A lone methionine sat among the mostly charged and polar side chains of the binding site on the target, a NIPSNAP domain-containing protein from Paenibacillus. All structures and binding effects described here were computed, and none was tested experimentally.

Target sequence: MEIKVFIEYKIISEKRDMFMQLLPDLKQNAAEHGGREYKIYEGTDQPNLIVEEFLLQDIERYQMIKAERLNPDSPFWSKHHEHIAGGADKLHIWAFKALE

Starting binder sequence: SYDERRVEYAKIALNYLKALKRDGMDEPSERAARRIIKNLQKNAPKGNKEFNRLFAEILKTFPEVVAQRAAAEGSGGSSSAAASQ

Structure prediction before any mutation:
Amino acid sequence: MEIKVFIEYKIISEKRDMFMQLLPDLKQNAAEHGGREYKIYEGTDQPNLIVEEFLLQDIERYQMIKAERLNPDSPFWSKHHEHIAGGADKLHIWAFKALE
Amino acid sequence: SYDERRVEYAKIALNYLKALKRDGMDEPSERAARRIIKNLQKNAPKGNKEFNRLFAEILKTFPEVVAQRAAAEGSGGSSSAAASQ
């Protein structure tokens, strides 16, 4: 059953340019976990509010990517957290099952 | 606690790796699996029986990934016993 994933966080304004350098790696990580149709957005009404979205084929892949994204022992993900206002505690991840 | 989160990560990883094996691992999935197993080993909580059981199950379930890791780490151990058999 297909899963739609959303990942939301606000980046620290002073780290915006450095965060933009991570975008290819964010896409690559999603693809390595089977992510399809990856897109990343910034809020039009809320500067520095970032939303990532992509599709996964099942719940196991969703659970693993969520666990990896929150893993403080990952060199890449701990670096990503340093760009988030409030750190990993403010990295919000959720997903929906398709009803059709 | 931090150690409880490591155990939870191991539980999630086991289920994920079983799903990859079920579906047939492609090369990107195999790279992801190797990184996950490396992270589990590097950050294993000391003396944790539940973690050790989960990690042993991962190694038993994925001998092909274990064999590649042993070969890659041959500089640090008894690689001849692990690699050639």
């Amino acid at each position: 059953m297909e899963i739609k994933v959303f990942i939301e966080y606000k980046i620290i304004s002073e780290k915006r340019d450095m965060f933009m350098q991570l975008l290819p790696d964010l896409k690559q990580n999603a693809a390595e976990h089977g992510g399809r149709e990856y897109k990343i957005y910034e809020g039009t009404d809320q500067p520095n509010l970032i939303v990532e979205e992509f599709l996964l084929q099942d719940i196991e892949r969703y659970q693993m990517i969520k666990a990896e994204r929150l893993n403080p022992d990952s060199p890449f993900w701990s670096k990503h957290h340093e760009h988030i206002a409030g750190g990993a505690d403010k990295l919000h991840i959720w997903a929906f099952k398709a009803l059709e | 606690s931090y150690d409880e989160r490591r155990v939870e990560y191991a539980k999630i990883a086991l289920n994920y790796l079983k799903a990859l094996k079920r579906d047939g691992m492609d090369e990107p999935s195999e790279r992801a699996a190797r990184r996950i197993i490396k992270n589990l080993q590097k950050n294993a909580p000391k003396g944790n029986k539940e973690f050790n059981r989960l990690f042993a199950e991962i190694l038993k379930t994925f001998p092909e990934v274990v064999a590649q890791r042993a070969a890659a780490e041959g500089s640090g151990g008894s690689s001849s016993a692990a690699a050639s058999q």

The binder's first two helices lay across that methionine, target M64, and its surroundings. Each mutant was built on and compared with the baseline, the best design up to that point. All substitutions were in the binder.

## Mutant 1: R31I and R35Y

Both arginines, on helix 2, formed salt bridges with target E32. With R31I and R35Y in place, the binder was predicted to fall far short of the baseline. It had no reliable docked position, possibly because neither replacement could pair with the glutamate's charge.

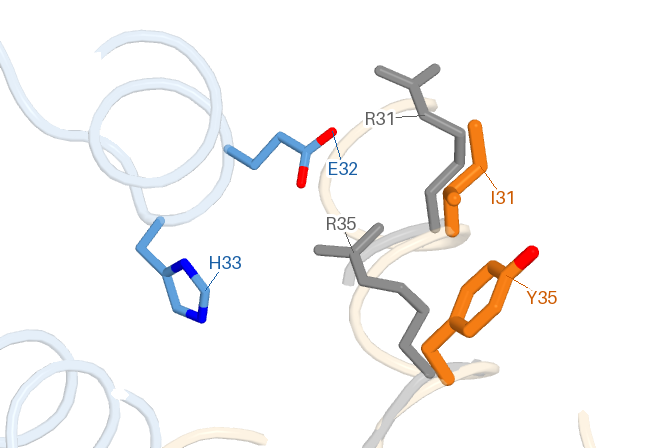
R31I and R35Y overlaid on the baseline pose near target E32 and H33, with old side chains gray, new ones orange and target residues blue. In every panel, a dashed line is a polar contact in that particular model; the discussion ignores those that don't recur across predictions.

## Mutant 2: R35K and K42E

R35 paired with target E32, while K42, also on helix 2, made no lasting contact. Predicted affinity improved, and this became the baseline. K35 kept the salt bridge, and E42 stayed free. Binder R5 gained target P72 and D73 and binder Y9 reached N71, while Y2 loosened from D73 and Y16 left H33. Neither substitution could be credited alone.

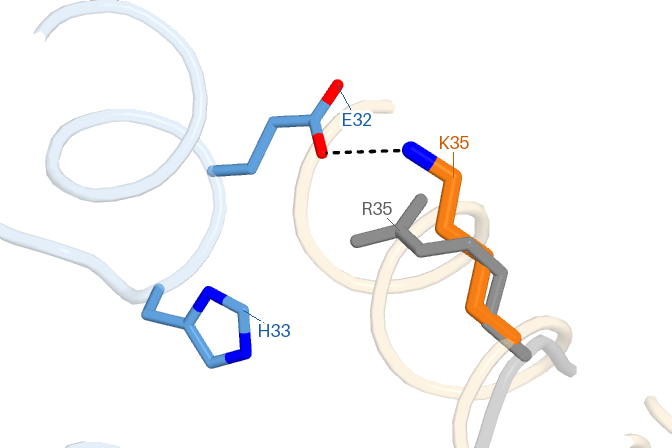
R35K beside target E32 and H33.

## Mutant 3: Y2Q and R6E

On helix 1, Y2 grazed target D73, while R6 formed a salt bridge with it and hydrogen-bonded to N71. Modeled binding after Y2Q and R6E was far weaker. The placement became uncertain, plausibly because E6 put a negative charge beside the aspartate.

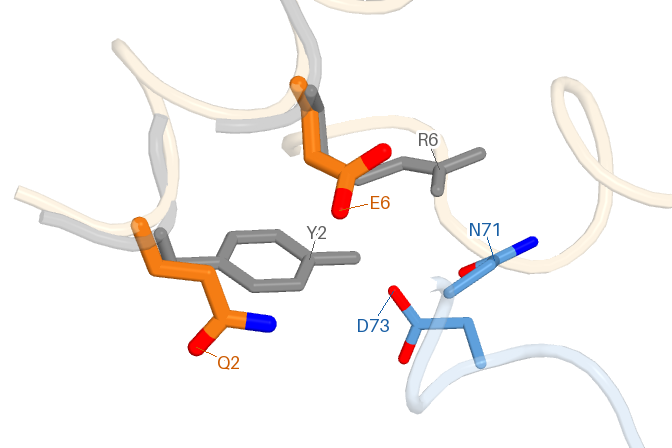
Y2Q and R6E overlaid on the baseline pose near target N71 and D73.

## Mutant 4: D3E and N39Q

D3 on helix 1 had no regular partner, whereas N39 on helix 2 hydrogen-bonded to target N71 and the backbone of D73. For this mutant, expected binding deteriorated sharply. No dependable pose emerged. Glutamine's extra length may have spoiled those hydrogen bonds, though it was not tried alone.

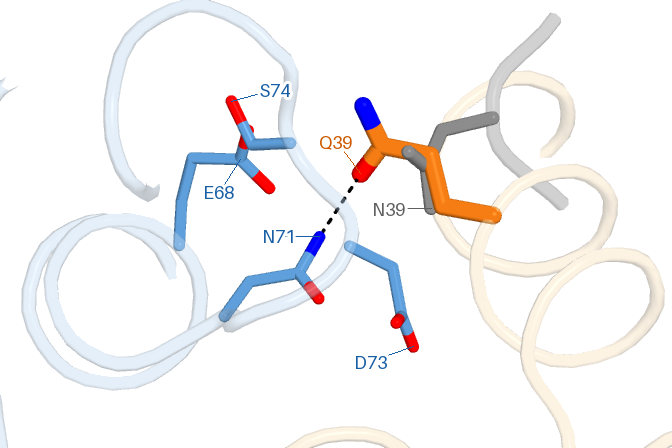
N39Q near target E68, N71, D73 and S74.

## Mutant 5: I12Y

I12 on helix 1 rested against target Q63, M64 and A67. With I12Y in place, the modeled binder badly underperformed the baseline. Tyrosine instead met target H33 and E68, and binder R5 and R31 lost their salt bridges. The ring was probably too bulky for the original spot and shifted the binder.

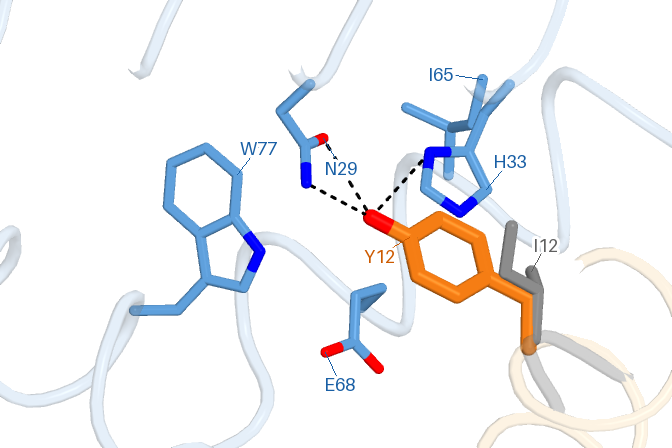
I12Y near target H33, I65 and E68, with the old binder overlaid on the new pose.

## Mutant 6: R6K and N39K

R6 and N39 both hydrogen-bonded to target N71 and engaged D73. Computed affinity declined from the baseline. K6 kept the D73 salt bridge and K39 paired with E68, but their hydrogen bonds vanished, as did binder Y9's contact with N71 and R31's salt bridge. Charge alone apparently could not replace the hydrogen bonding.

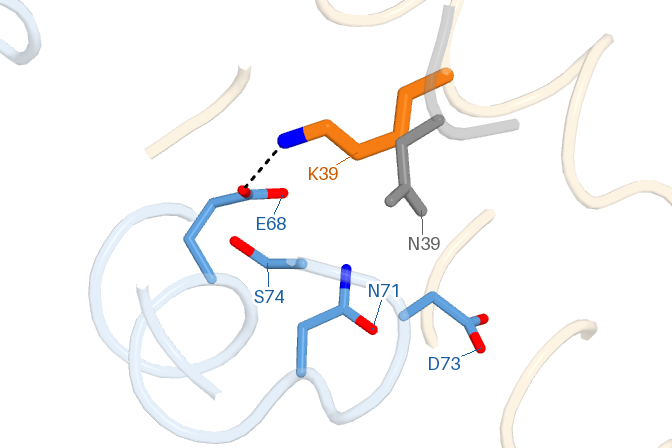
N39K near target E68, N71 and D73.

## Mutant 7: N15S

N15 on helix 1 only brushed target E60. Predicted binding after N15S was about the same, and the baseline stood. Serine brushed E60 too, suggesting that this position contributed little.

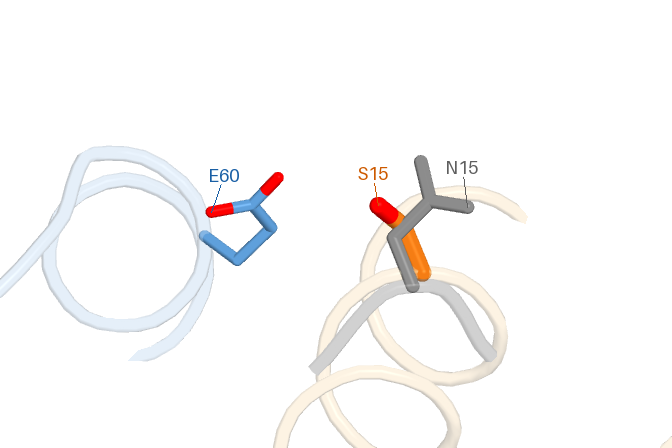
N15S beside target E60.

## Mutant 8: L20F and D23A

On helix 1, L20 skimmed target R61. D23 formed a salt bridge with R61 and hydrogen-bonded to Q57, despite the like charge of nearby D58. For this mutant, modeled binding dropped steeply. It found no convincing pose, which could reflect the lost carboxylate, crowding by phenylalanine, or both.

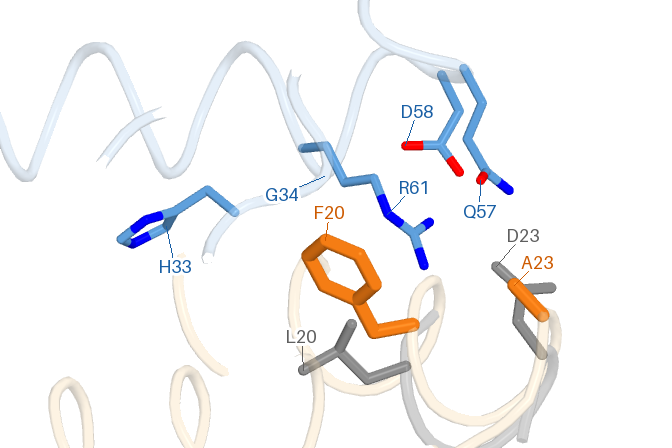
L20F and D23A overlaid on the baseline pose near target Q57, D58 and R61.

## Mutant 9: R6Q and A32L

R6 held target N71 and D73, and binder A32 on helix 2 sat against target H33. With R6Q and A32L in place, the binder was predicted to trail the baseline by far. Its docking was unreliable. Glutamine lacked the charge to pair with D73, and leucine may have been too large.

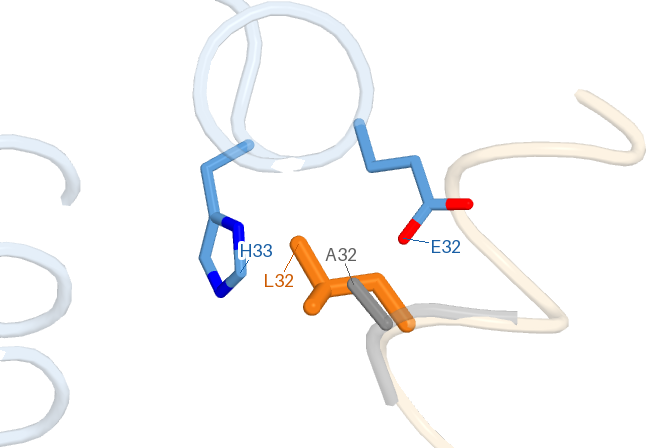
A32L overlaid on the baseline pose near target E32 and H33.

## Mutant 10: Y16F and K35R

Y16 on helix 1 packed against target R61 and M64, and K35 paired with E32. Predicted affinity rose, making this the baseline. F16 added target H33, the restored R35 bridged both E32 and E68, and binder A32 met target E32. Binder R5 lost its contacts and Y9 its hydrogen bond to E68. A less polar ring and arginine's broader reach may each have helped.

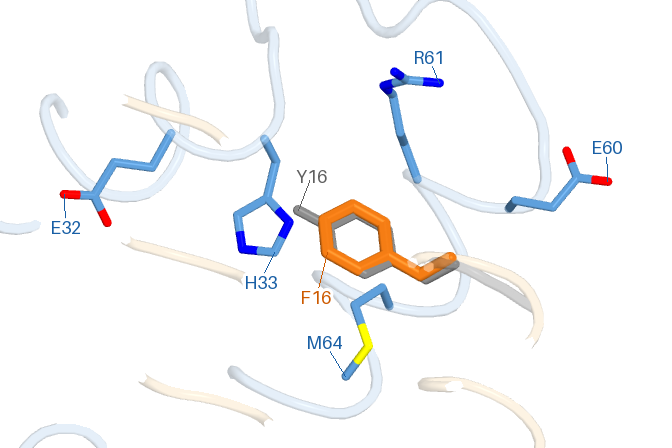
Y16F among target H33, R61 and M64.

## Mutant 11: A13S and N43V

A13 on helix 1 lightly touched target M64, and N43 on helix 2 lay against D73. Computed binding after A13S and N43V was much weaker. Both replacements kept those contacts, but binder R6, Y9 and N39 all lost target N71. The contacts did not explain which substitution caused this.

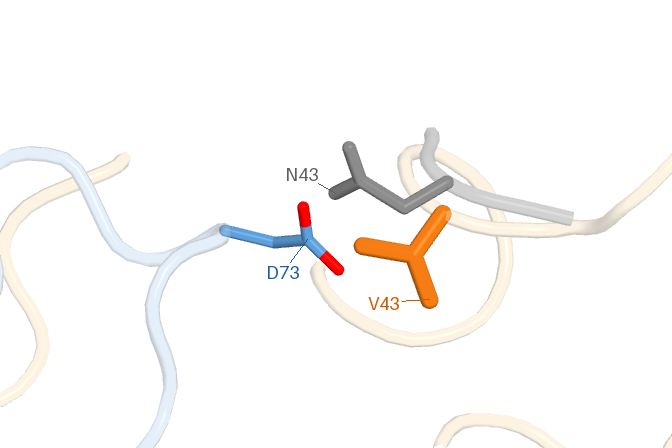
N43V beside target D73.

## Mutant 12: D23N and P28L

D23 engaged target Q57 and R61, while P28 on helix 2 leaned on E32. For this mutant, expected binding worsened greatly. N23 hardly reached its old partners, and L28 covered target A31 and E32. Binder R6 and Y9 lost N71 and R22 lost D58, although Y9 regained its E68 hydrogen bond. As in mutant 8, removing the negative charge was a plausible but unisolated cause.

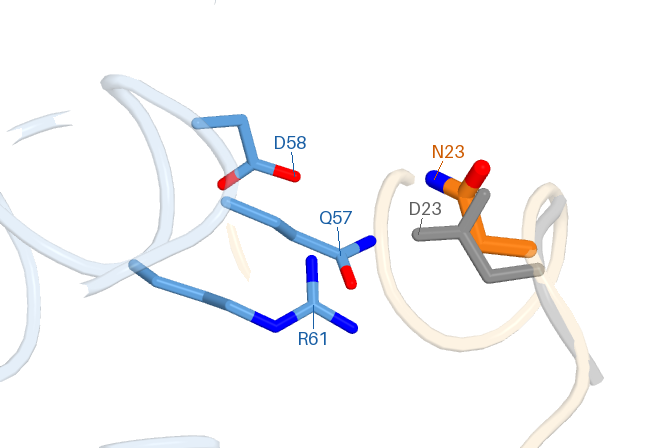
D23N near target Q57, D58 and R61.

## Mutant 13: R22E

R22 on helix 1 paired with target D58 but sat near the positive R61. With R22E in place, the modeled binder roughly matched the baseline, which was retained. E22 had no steady partner, and binder I36 picked up target E68. Relief from repulsion may have offset the lost salt bridge.

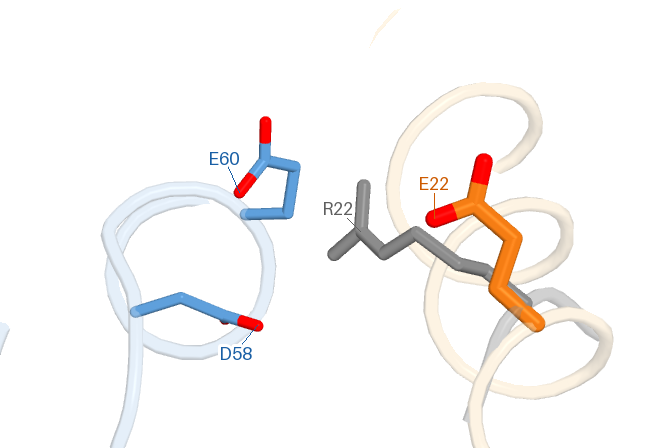
R22E near target D58 and E60.

## Mutant 14: R31K

Binder R31 formed a salt bridge with target E32. Predicted affinity showed no real departure from the baseline, so R31 stayed. Lysine made only glancing contact, perhaps tolerated because R35 also paired with E32.

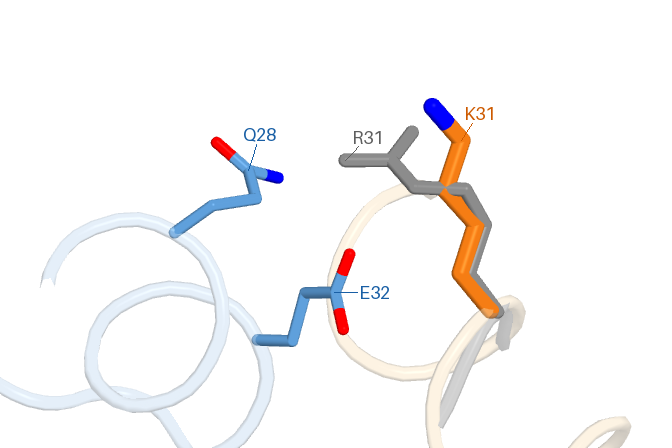
R31K near target Q28 and E32.

## Mutant 15: R6E and P28Y

R6 held target N71 and D73, and P28 touched E32. Modeled binding after R6E and P28Y was far weaker. E6 faced the like-charged D73, Y28 moved to target A31, and binder N39 lost its hydrogen bonds while Y9 left N71. Repulsion probably disturbed this loop contact, though tyrosine may have contributed.

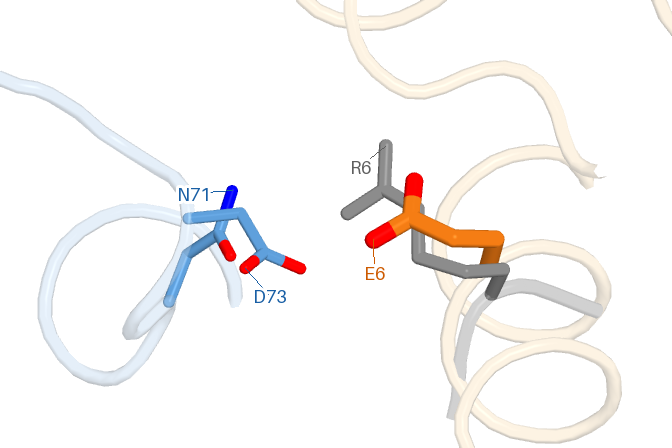
R6E near target N71 and D73.

## Mutant 16: P63E

Binder P63 on helix 3 had no persistent target contact. For the P63E mutant, predicted binding improved, and it became the baseline. E63 also stayed clear of the target. Binder I36 gained target E68, but had done so without benefit in mutant 13, so the contacts left the improvement unexplained.

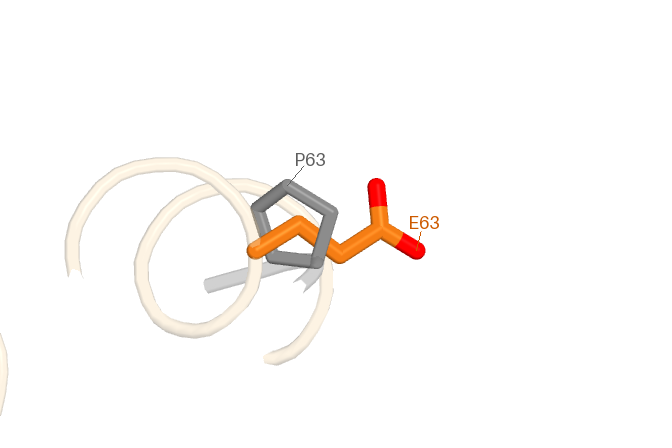
P63E, with no target residue close enough to be drawn.

## What the predictions favored

The best design was mutant 16, which carried Y16F, K42E and P63E. It had a confidently modeled interface and was predicted to bind far better than the starting binder.

Final binder sequence: SYDERRVEYAKIALNFLKALKRDGMDEPSERAARRIIKNLQENAPKGNKEFNRLFAEILKTFEEVVAQRAAAEGSGGSSSAAASQ

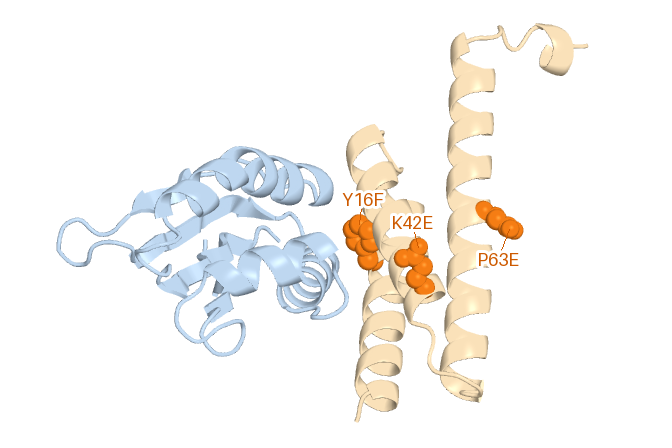
The final complex, with the target pale blue, the binder pale orange and side chains that differ from the start as orange spheres.

The predictions favored a hydrophobic center over target M64, made of binder Y9, I12, F16 and I36. Position 12 suited a compact aliphatic side chain, while position 16 accommodated an aromatic ring.

Around that center, they favored matched polar partners: binder R6 and N39 for the target's N71 and D73, a carboxylate at binder 23 for target Q57 and R61, and a positive charge at binder 35 for target E32. This evidence came from paired substitutions and was therefore less certain. Binder positions 15 and 22 tolerated change, and position 31 accepted lysine.

The changes to avoid, by these predictions, were a bulky ring at binder 12, loss of the charge at 6 or 23, removal of both positive charges facing target E32, and anything that pulled the binder off target N71.